# Substitutions in a minibinder against a lipoyl-binding domain-containing protein

The target is a bacterial lipoyl-binding domain-containing protein.

Target sequence: MMTYIATSGGREHRLDVRQDREGLHVRLDDREYPVDLLRVDPSLYSLLIGGRSYEIDVLETEEALVVLVDGQPFQVEIQEEQQRRLRAAAGKGETKTGKRIVTAPMPGKVVKLLVKPGDAVQPGDGVVVVEAMKMENELKASTAGTVKEVRVEEGKAVSGGEVLVVIE

Starting binder sequence: QNLIENIKNFKGLSKKQQRIFYAIAPVVILGVPPGKEPPMSDEEVKSLIKYLYKDPDDPQNKRLIKKLYRYLKRRQ

Modelled complex:
Amino acid sequence: MMTYIATSGGREHRLDVRQDREGLHVRLDDREYPVDLLRVDPSLYSLLIGGRSYEIDVLETEEALVVLVDGQPFQVEIQEEQQRRLRAAAGKGETKTGKRIVTAPMPGKVVKLLVKPGDAVQPGDGVVVVEAMKMENELKASTAGTVKEVRVEEGKAVSGGEVLVVIE
Amino acid sequence: QNLIENIKNFKGLSKKQQRIFYAIAPVVILGVPPGKEPPMSDEEVKSLIKYLYKDPDDPQNKRLIKKLYRYLKRRQ
Repeated sequence: MMTYIATSGGREHRLDVRQDREGLHVRLDDREYPVDLLRVDPSLYSLLIGGRSYEIDVLETEEALVVLVDGQPFQVEIQEEQQRRLRAAAGKGETKTGKRIVTAPMPGKVVKLLVKPGDAVQPGDGVVVVEAMKMENELKASTAGTVKEVRVEEGKAVSGGEVLVVIE
Repeated sequence: QNLIENIKNFKGLSKKQQRIFYAIAPVVILGVPPGKEPPMSDEEVKSLIKYLYKDPDDPQNKRLIKKLYRYLKRRQ
């Protein structure tokens, strides 16, 4: 069984896929849904769930995965739970004072570093600018502290969930 | 040419195809319920349309541009 973490709209959800003789079942958080998925062409799908059919377009760019559901656009990051757990274990054991890491919310490219090691920051201070989907996004510190390290360089590609800056 | 394919064997899918499936299911389940904000803002959608116009003759881009403009119009 392979478990994934889906992040959409800033919220995380756990996913499992189970397959039996009846077909595919998706467990999302605490509920399980039987689904049928049809691929109409390389980027167009039809999903049948709960007795309803949905038209799905999928666009995968180097920076993001975009899913249109009946024409409504969503941006999604998908990560394996093993990778998520390894990252969480590393961050969880560091401090008691809350989240001291700044992560990329989605795949993108570092455009500008706004801080350097040793800088003091307050909640809401800009830390790094990341370009995703042709838009610049200023990522901000969520806690006060001193920048311990900057793990990325300007111009480098980053993955969703990648730790960019550590604050202590 | 359109090729309709039932996805009946999840374990036989490539990792890329599995990733696509994992993205589709939660978006449909979560994006369909009322009261959820769309994860893409109008500004993000406009930027995506601009990106797609760099190759306006691509059939996928044409389809997506049309759908995205319709989405923005509905939100007026």

All structures and binding outcomes here are computer predictions, not measurements.

## 1. V27K and K67N

True or false: the V27K/K67N mutant and the starting binder are predicted to bind about equally?

False; the mutant is predicted to bind worse, so the starting binder remains the parent sequence. Val27, in the binder's first helix, sits among target Val67, Val69, Phe74 and Val76. Lysine keeps only Phe74 and hydrogen-bonds to target Ser8. In the third helix, Asn67 loses Lys67's salt bridges to target Glu55 and Asp57. Either adding charge to a hydrophobic patch or removing it from an acidic one could be costly.

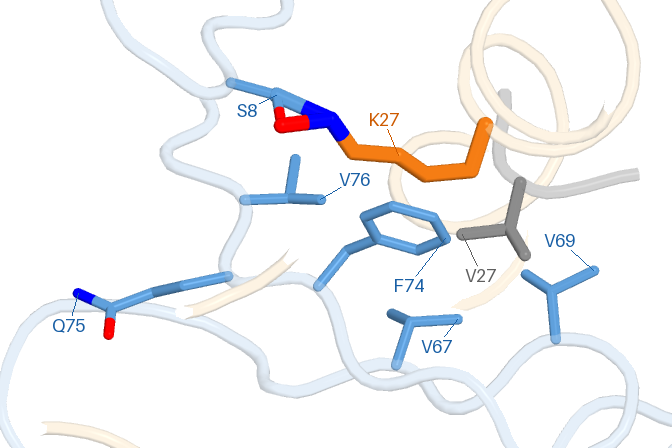
V27K, with the old side chain gray, the new one orange, and target residues including Ser8, Val67, Val69, Phe74 and Val76 blue. Dashes in these pictures mark polar contacts in a single prediction; the description keeps to bonds found in a majority of the models.

## 2. V32S and Y71H

Is V32S/Y71H a gain, a loss or neutral for predicted binding?

Neutral, and the parent sequence stays. Serine at first-helix position 32 largely gives up valine's contact with target Tyr54. In the third helix, Tyr71 rests against target Gln72 and Pro73, while histidine keeps only Pro73. The lost contacts appear dispensable here.

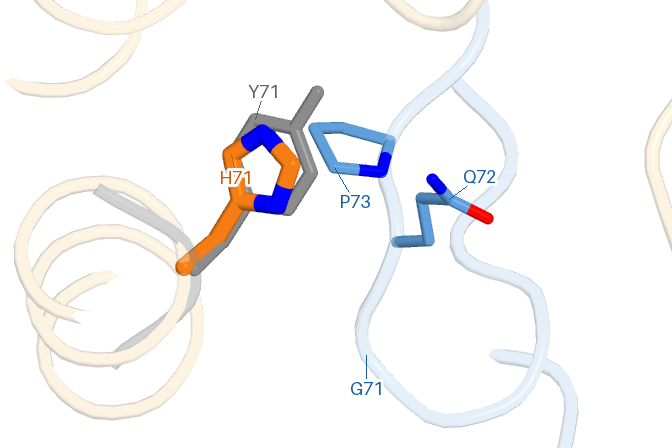
Y71H beside target Gly71, Gln72 and Pro73, with the old binder overlaid on the new pose.

## 3. R19F and Y22I

Does R19F/Y22I improve predicted binding, or is it a liability?

Neither; it is about neutral and is not kept. In the first helix, Phe19 loses arginine's salt bridge to target Glu60 but lies against target Tyr4, Ile78 and Glu80. Ile22 preserves tyrosine's packing, though not its hydrogen bond to the target Met2 backbone. Binder Glu37 also gains hydrogen bonds to target Ser8 and Gly9, so gains and losses may cancel.

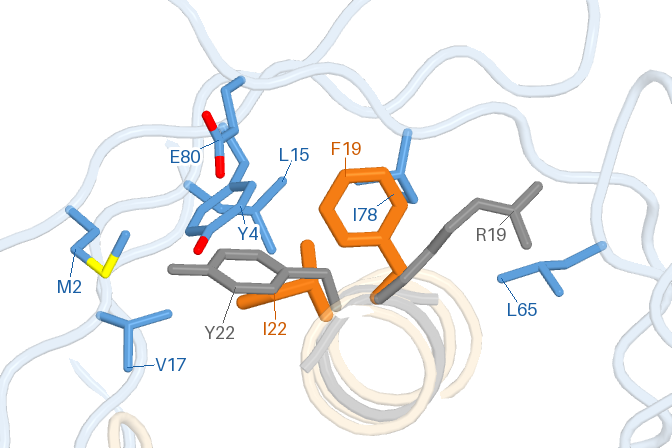
R19F and Y22I near target Met2, Tyr4, Leu15, Val17, Ile78 and Glu80.

## 4. L64I

Is the L64I mutant expected to bind worse than the parent sequence?

No, predicted binding is about the same, and leucine stays. Isoleucine at this third-helix position still meets target Asp57 and Leu68 but misses Leu59. A hydrophobic side chain of similar size seems sufficient.

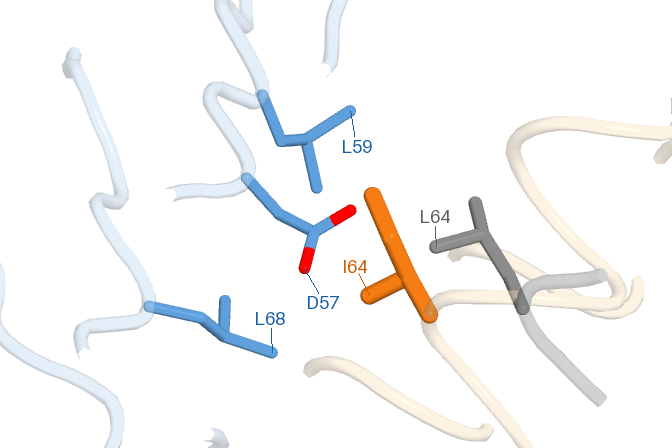
L64I beside target Asp57, Leu59 and Leu68.

## 5. L3I and M40E

The L3I/M40E mutant and the parent sequence have about equal predicted binding. True or false?

False; the mutant is predicted to bind worse and is dropped. Binder Leu3 only grazes the target, and isoleucine makes no lasting contact. The binder's loop residue Met40 lies across target Val66, Pro73, Phe74 and Gln75. Glutamate hydrogen-bonds to the Gln75 backbone but loses Val66 and Phe74. A charge plausibly suits that nonpolar surface poorly, though the two substitutions are not separated.

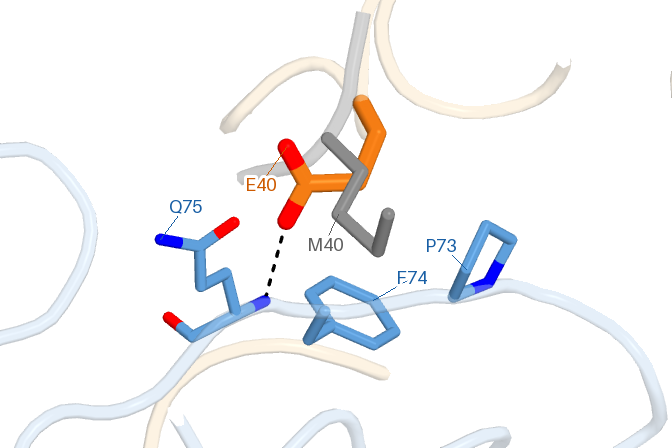
M40E near target Pro73, Phe74 and Gln75, with the old binder overlaid on the new pose.

## 6. Y22R and M40Q

Does Y22R/M40Q count as a gain, a loss or neutral?

It is a loss in predicted binding, and the parent sequence stands. Binder Arg22 still reaches target Tyr4, Leu15 and Ile78, but lacks tyrosine's contacts with Val17 and Met2. Binder Gln40 holds none of methionine's contacts. Both mutants with a polar residue at 40 fare worse, which suggests a hydrophobic preference, although each carries a second substitution.

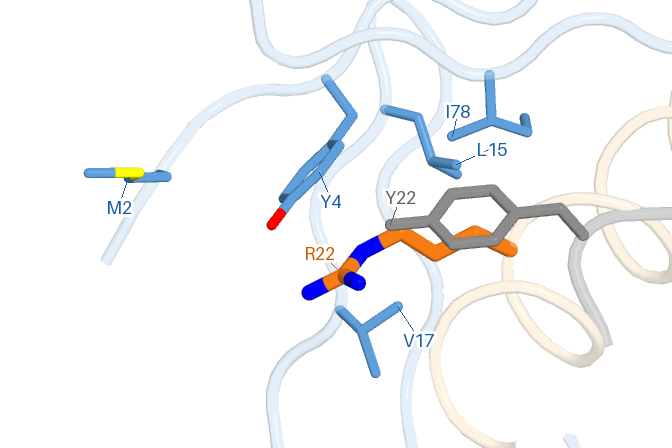
Y22R among target Met2, Tyr4, Leu15, Val17 and Ile78.

## 7. E37F and P39G

Does E37F/P39G help or hurt predicted binding?

It helps, and this mutant becomes the parent sequence. Glu37, in the loop after the binder's first helix, has no stable partner, whereas phenylalanine settles against target Ala6, Thr7, Ser8, His13 and Val76. Binder Gly39 largely gives up proline's contact with target Phe74, and the backbone of binder Gly35 gains a hydrogen bond to target Arg11. The ring may cover unused surface while glycine lets the loop adjust, but the credit belongs to the pair.

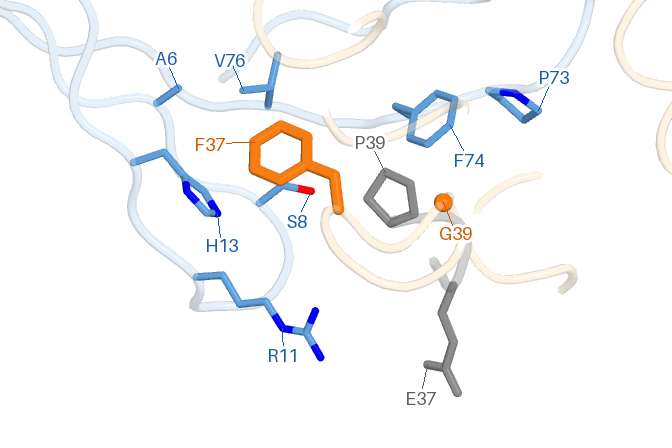
E37F and P39G near target Ala6, Ser8, Arg11, His13, Phe74 and Val76, with the old binder overlaid on the new pose.

## 8. G35K and F37D

Is predicted binding worse after G35K/F37D than in the parent sequence?

Yes, so neither substitution is kept. Binder Lys35 hydrogen-bonds to target Gln72, replacing glycine's backbone bond to Arg11. Binder Asp37 hydrogen-bonds to target Ser8 and touches Phe74, but abandons Ala6, Thr7, His13 and Val76. The new polar contacts apparently cannot repay what the loop gives up.

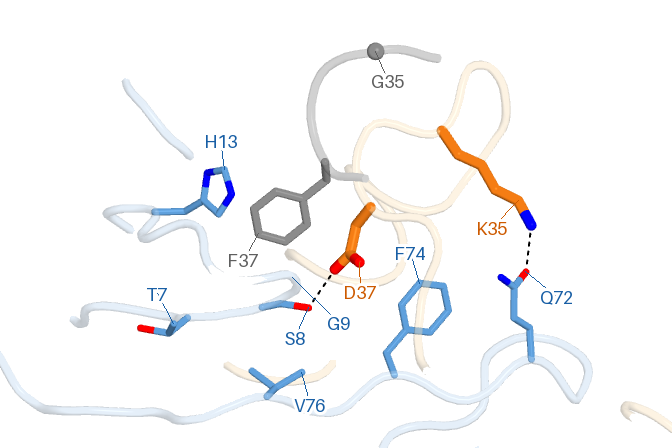
G35K and F37D near target Thr7, Ser8, His13, Gln72, Phe74 and Val76.

## 9. P26S

True or false: the P26S mutant is expected to bind about as well as the parent sequence?

False; it is predicted to bind better and is carried forward. Binder Pro26 presses against target Ala6, Leu15 and Leu28, while serine only brushes the surface, so its own contacts do not explain the gain. Proline inside the first helix cannot donate a backbone hydrogen bond, and replacing it may let the helix seat better. Consistent with that, binder Ile24 gains contact with target Leu37.

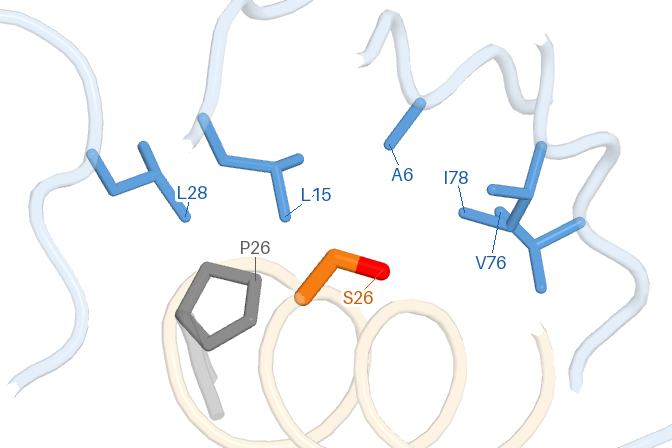
P26S near target Ala6, Leu15, Leu28, Val76 and Ile78.

## 10. P38Q

How should P38Q be classed for predicted binding: gain, loss or neutral?

Neutral, and proline stays. The binder's loop residue Pro38 touches target Gly9, while glutamine merely skims target Ser8 and Phe74. This side chain probably contributes little.

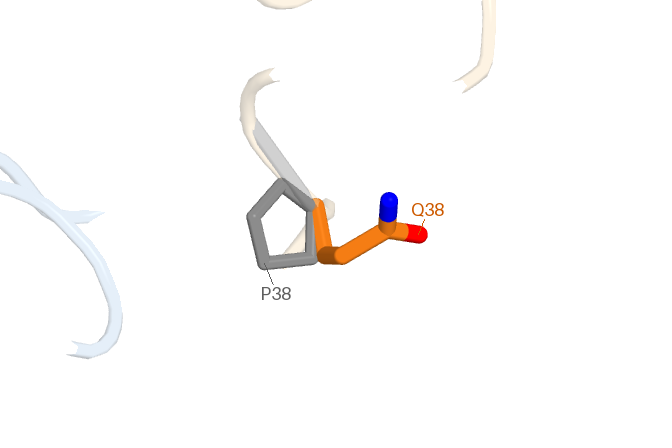
P38Q, with the old binder overlaid on the new pose and no target residue near enough to draw.

## 11. I4P and P33K

Is I4P/P33K an improvement or a liability?

It improves predicted binding and becomes the parent sequence. Binder Pro4 loses isoleucine's contact with target Leu38, and loop position 33 has no lasting contact before or after. Contacts shift along the binder's N-terminal loop: Ile7 leaves target Leu37, while binder Asn2 meets target Arg39 and Pro42 and hydrogen-bonds to the Ser43 backbone. Proline at 4 may favor this arrangement, or removing it at 33 may ease the backbone; neither is tested alone.

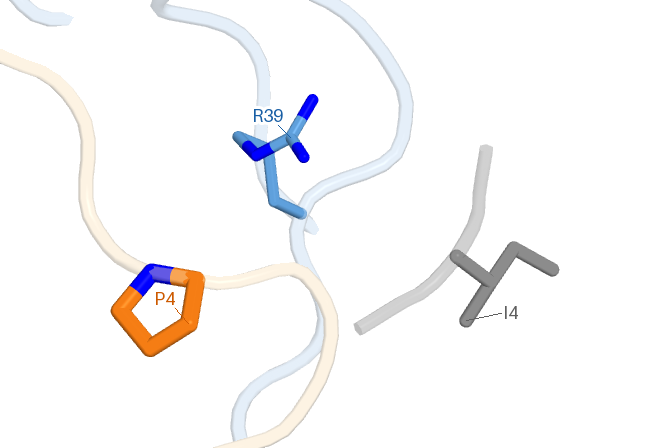
I4P beside target Arg39, with the old binder overlaid on the new pose.

## 12. R19H and I24A

Is the R19H/I24A mutant predicted to bind more weakly than the parent sequence?

Yes, and it is set aside. Binder His19 touches target Tyr4 and Ile78 but loses arginine's salt bridge to Glu60 and hydrogen bond to the Ile78 backbone. Binder Ile24 nestles among target Leu37, Tyr45, Ile56 and Val58, a surface alanine hardly reaches. Lost charge pairing, an underfilled hydrophobic site or both may be responsible.

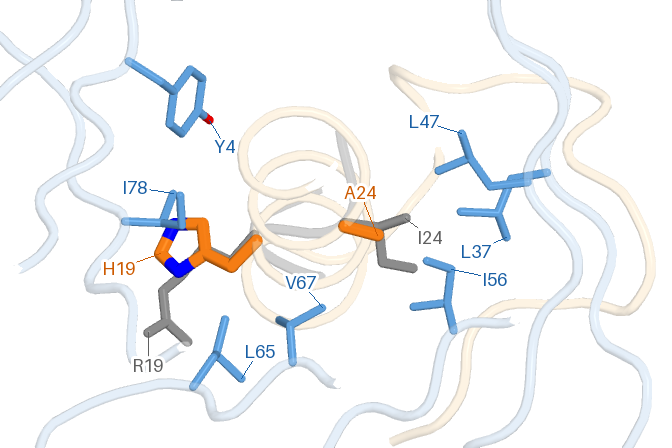
R19H and I24A near target Tyr4, Leu37, Leu47, Ile56 and Ile78.

## 13. V27I

V27I leaves predicted binding about where it is in the parent sequence. True or false?

True, and valine stays. Both side chains contact target Val67, Phe74 and Val76. This hydrophobic patch seems to accept an extra carbon without rewarding it.

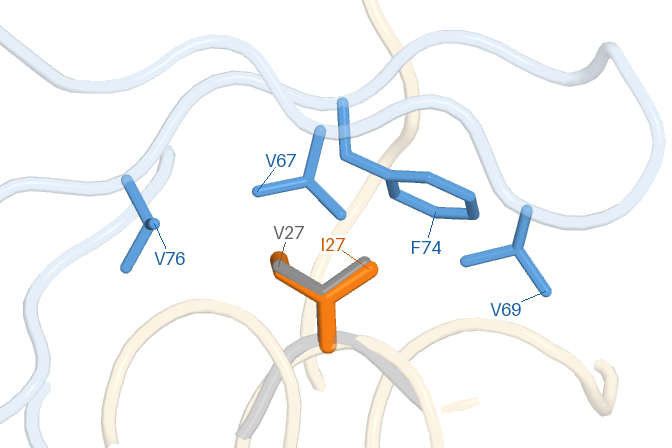
V27I among target Val67, Val69, Phe74 and Val76.

## 14. I7H and R63Y

For modelled binding, is I7H/R63Y a gain, a loss or neutral?

A loss, so the parent sequence stands. Binder His7 loses isoleucine's packing against target Leu24 and its backbone hydrogen bond to target Gln19. In the third helix, Tyr63 hydrogen-bonds to target Glu55 and Asp57, replacing arginine's salt bridge to Asp57 and bond to the Pro42 backbone. Binder Asn2 also loses contacts. A looser N-terminal loop and weaker charge pairing are both plausible causes.

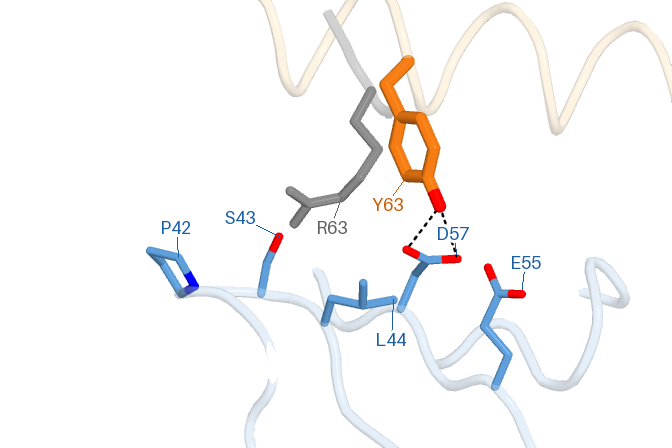
R63Y near target Pro42, Ser43, Leu44, Glu55 and Asp57.

## 15. R19L and F37L

Does R19L/F37L strengthen predicted binding, or is it a liability?

It is a liability and is not kept. Binder Leu19 lies against target Tyr4 and Ile78 but cannot form arginine's polar bonds. Binder Leu37 meets only target Ser8 and Phe74, a smaller footprint than phenylalanine's, and binder Asn2 again loses contacts. Mutant 3 tolerates losing Arg19, which hints that the ring at 37 matters, but neither substitution is isolated.

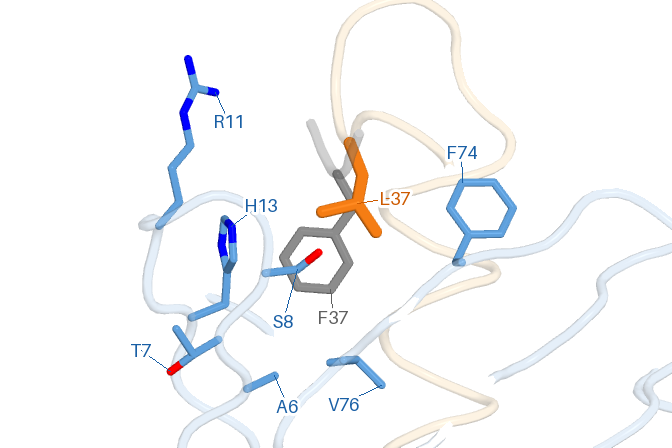
F37L near target Ala6, Thr7, Ser8, His13, Phe74 and Val76.

## What the predictions favor

The best design carries I4P, P26S, P33K, E37F and P39G, and is predicted to bind far better than the starting binder.

Final sequence: QNLPENIKNFKGLSKKQQRIFYAIASVVILGVKPGKFPGMSDEEVKSLIKYLYKDPDDPQNKRLIKKLYRYLKRRQ

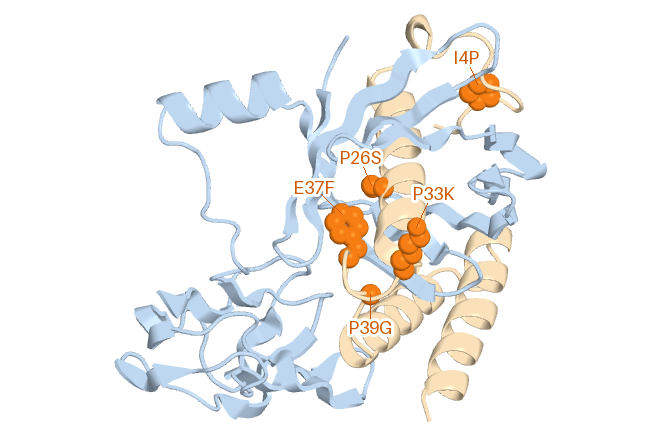
The final complex, with the target pale blue, the binder pale orange and the substituted side chains as orange spheres.

The modelled interface rests on the binder's first helix, where Phe21, Tyr22, Ile24, Val27, Val28 and Ile29 cover hydrophobic residues on the target's strands. The predictions favor a sizeable nonpolar side chain at 24, valine or isoleucine at 27, and serine over proline at 26. In the following loop, they favor Phe37 together with Gly39, and a hydrophobic Met40. Pro4 and Lys33 are favored as a pair.

Around this core, the favored design keeps positive charges opposite acidic ones: binder Arg19 faces target Glu60, and binder Arg63 and Lys67 face the target's Glu55/Asp57 patch. Binder positions 32, 38, 64 and 71 tolerate the substitutions tried, as do 19 and 22 when changed together to phenylalanine and isoleucine.

The predictions argue against charged or polar side chains at binder positions 27 and 40, smaller ones at 24 and 37, and removing the third helix's salt bridges. Each of these cautions is an inference from mutants with two substitutions.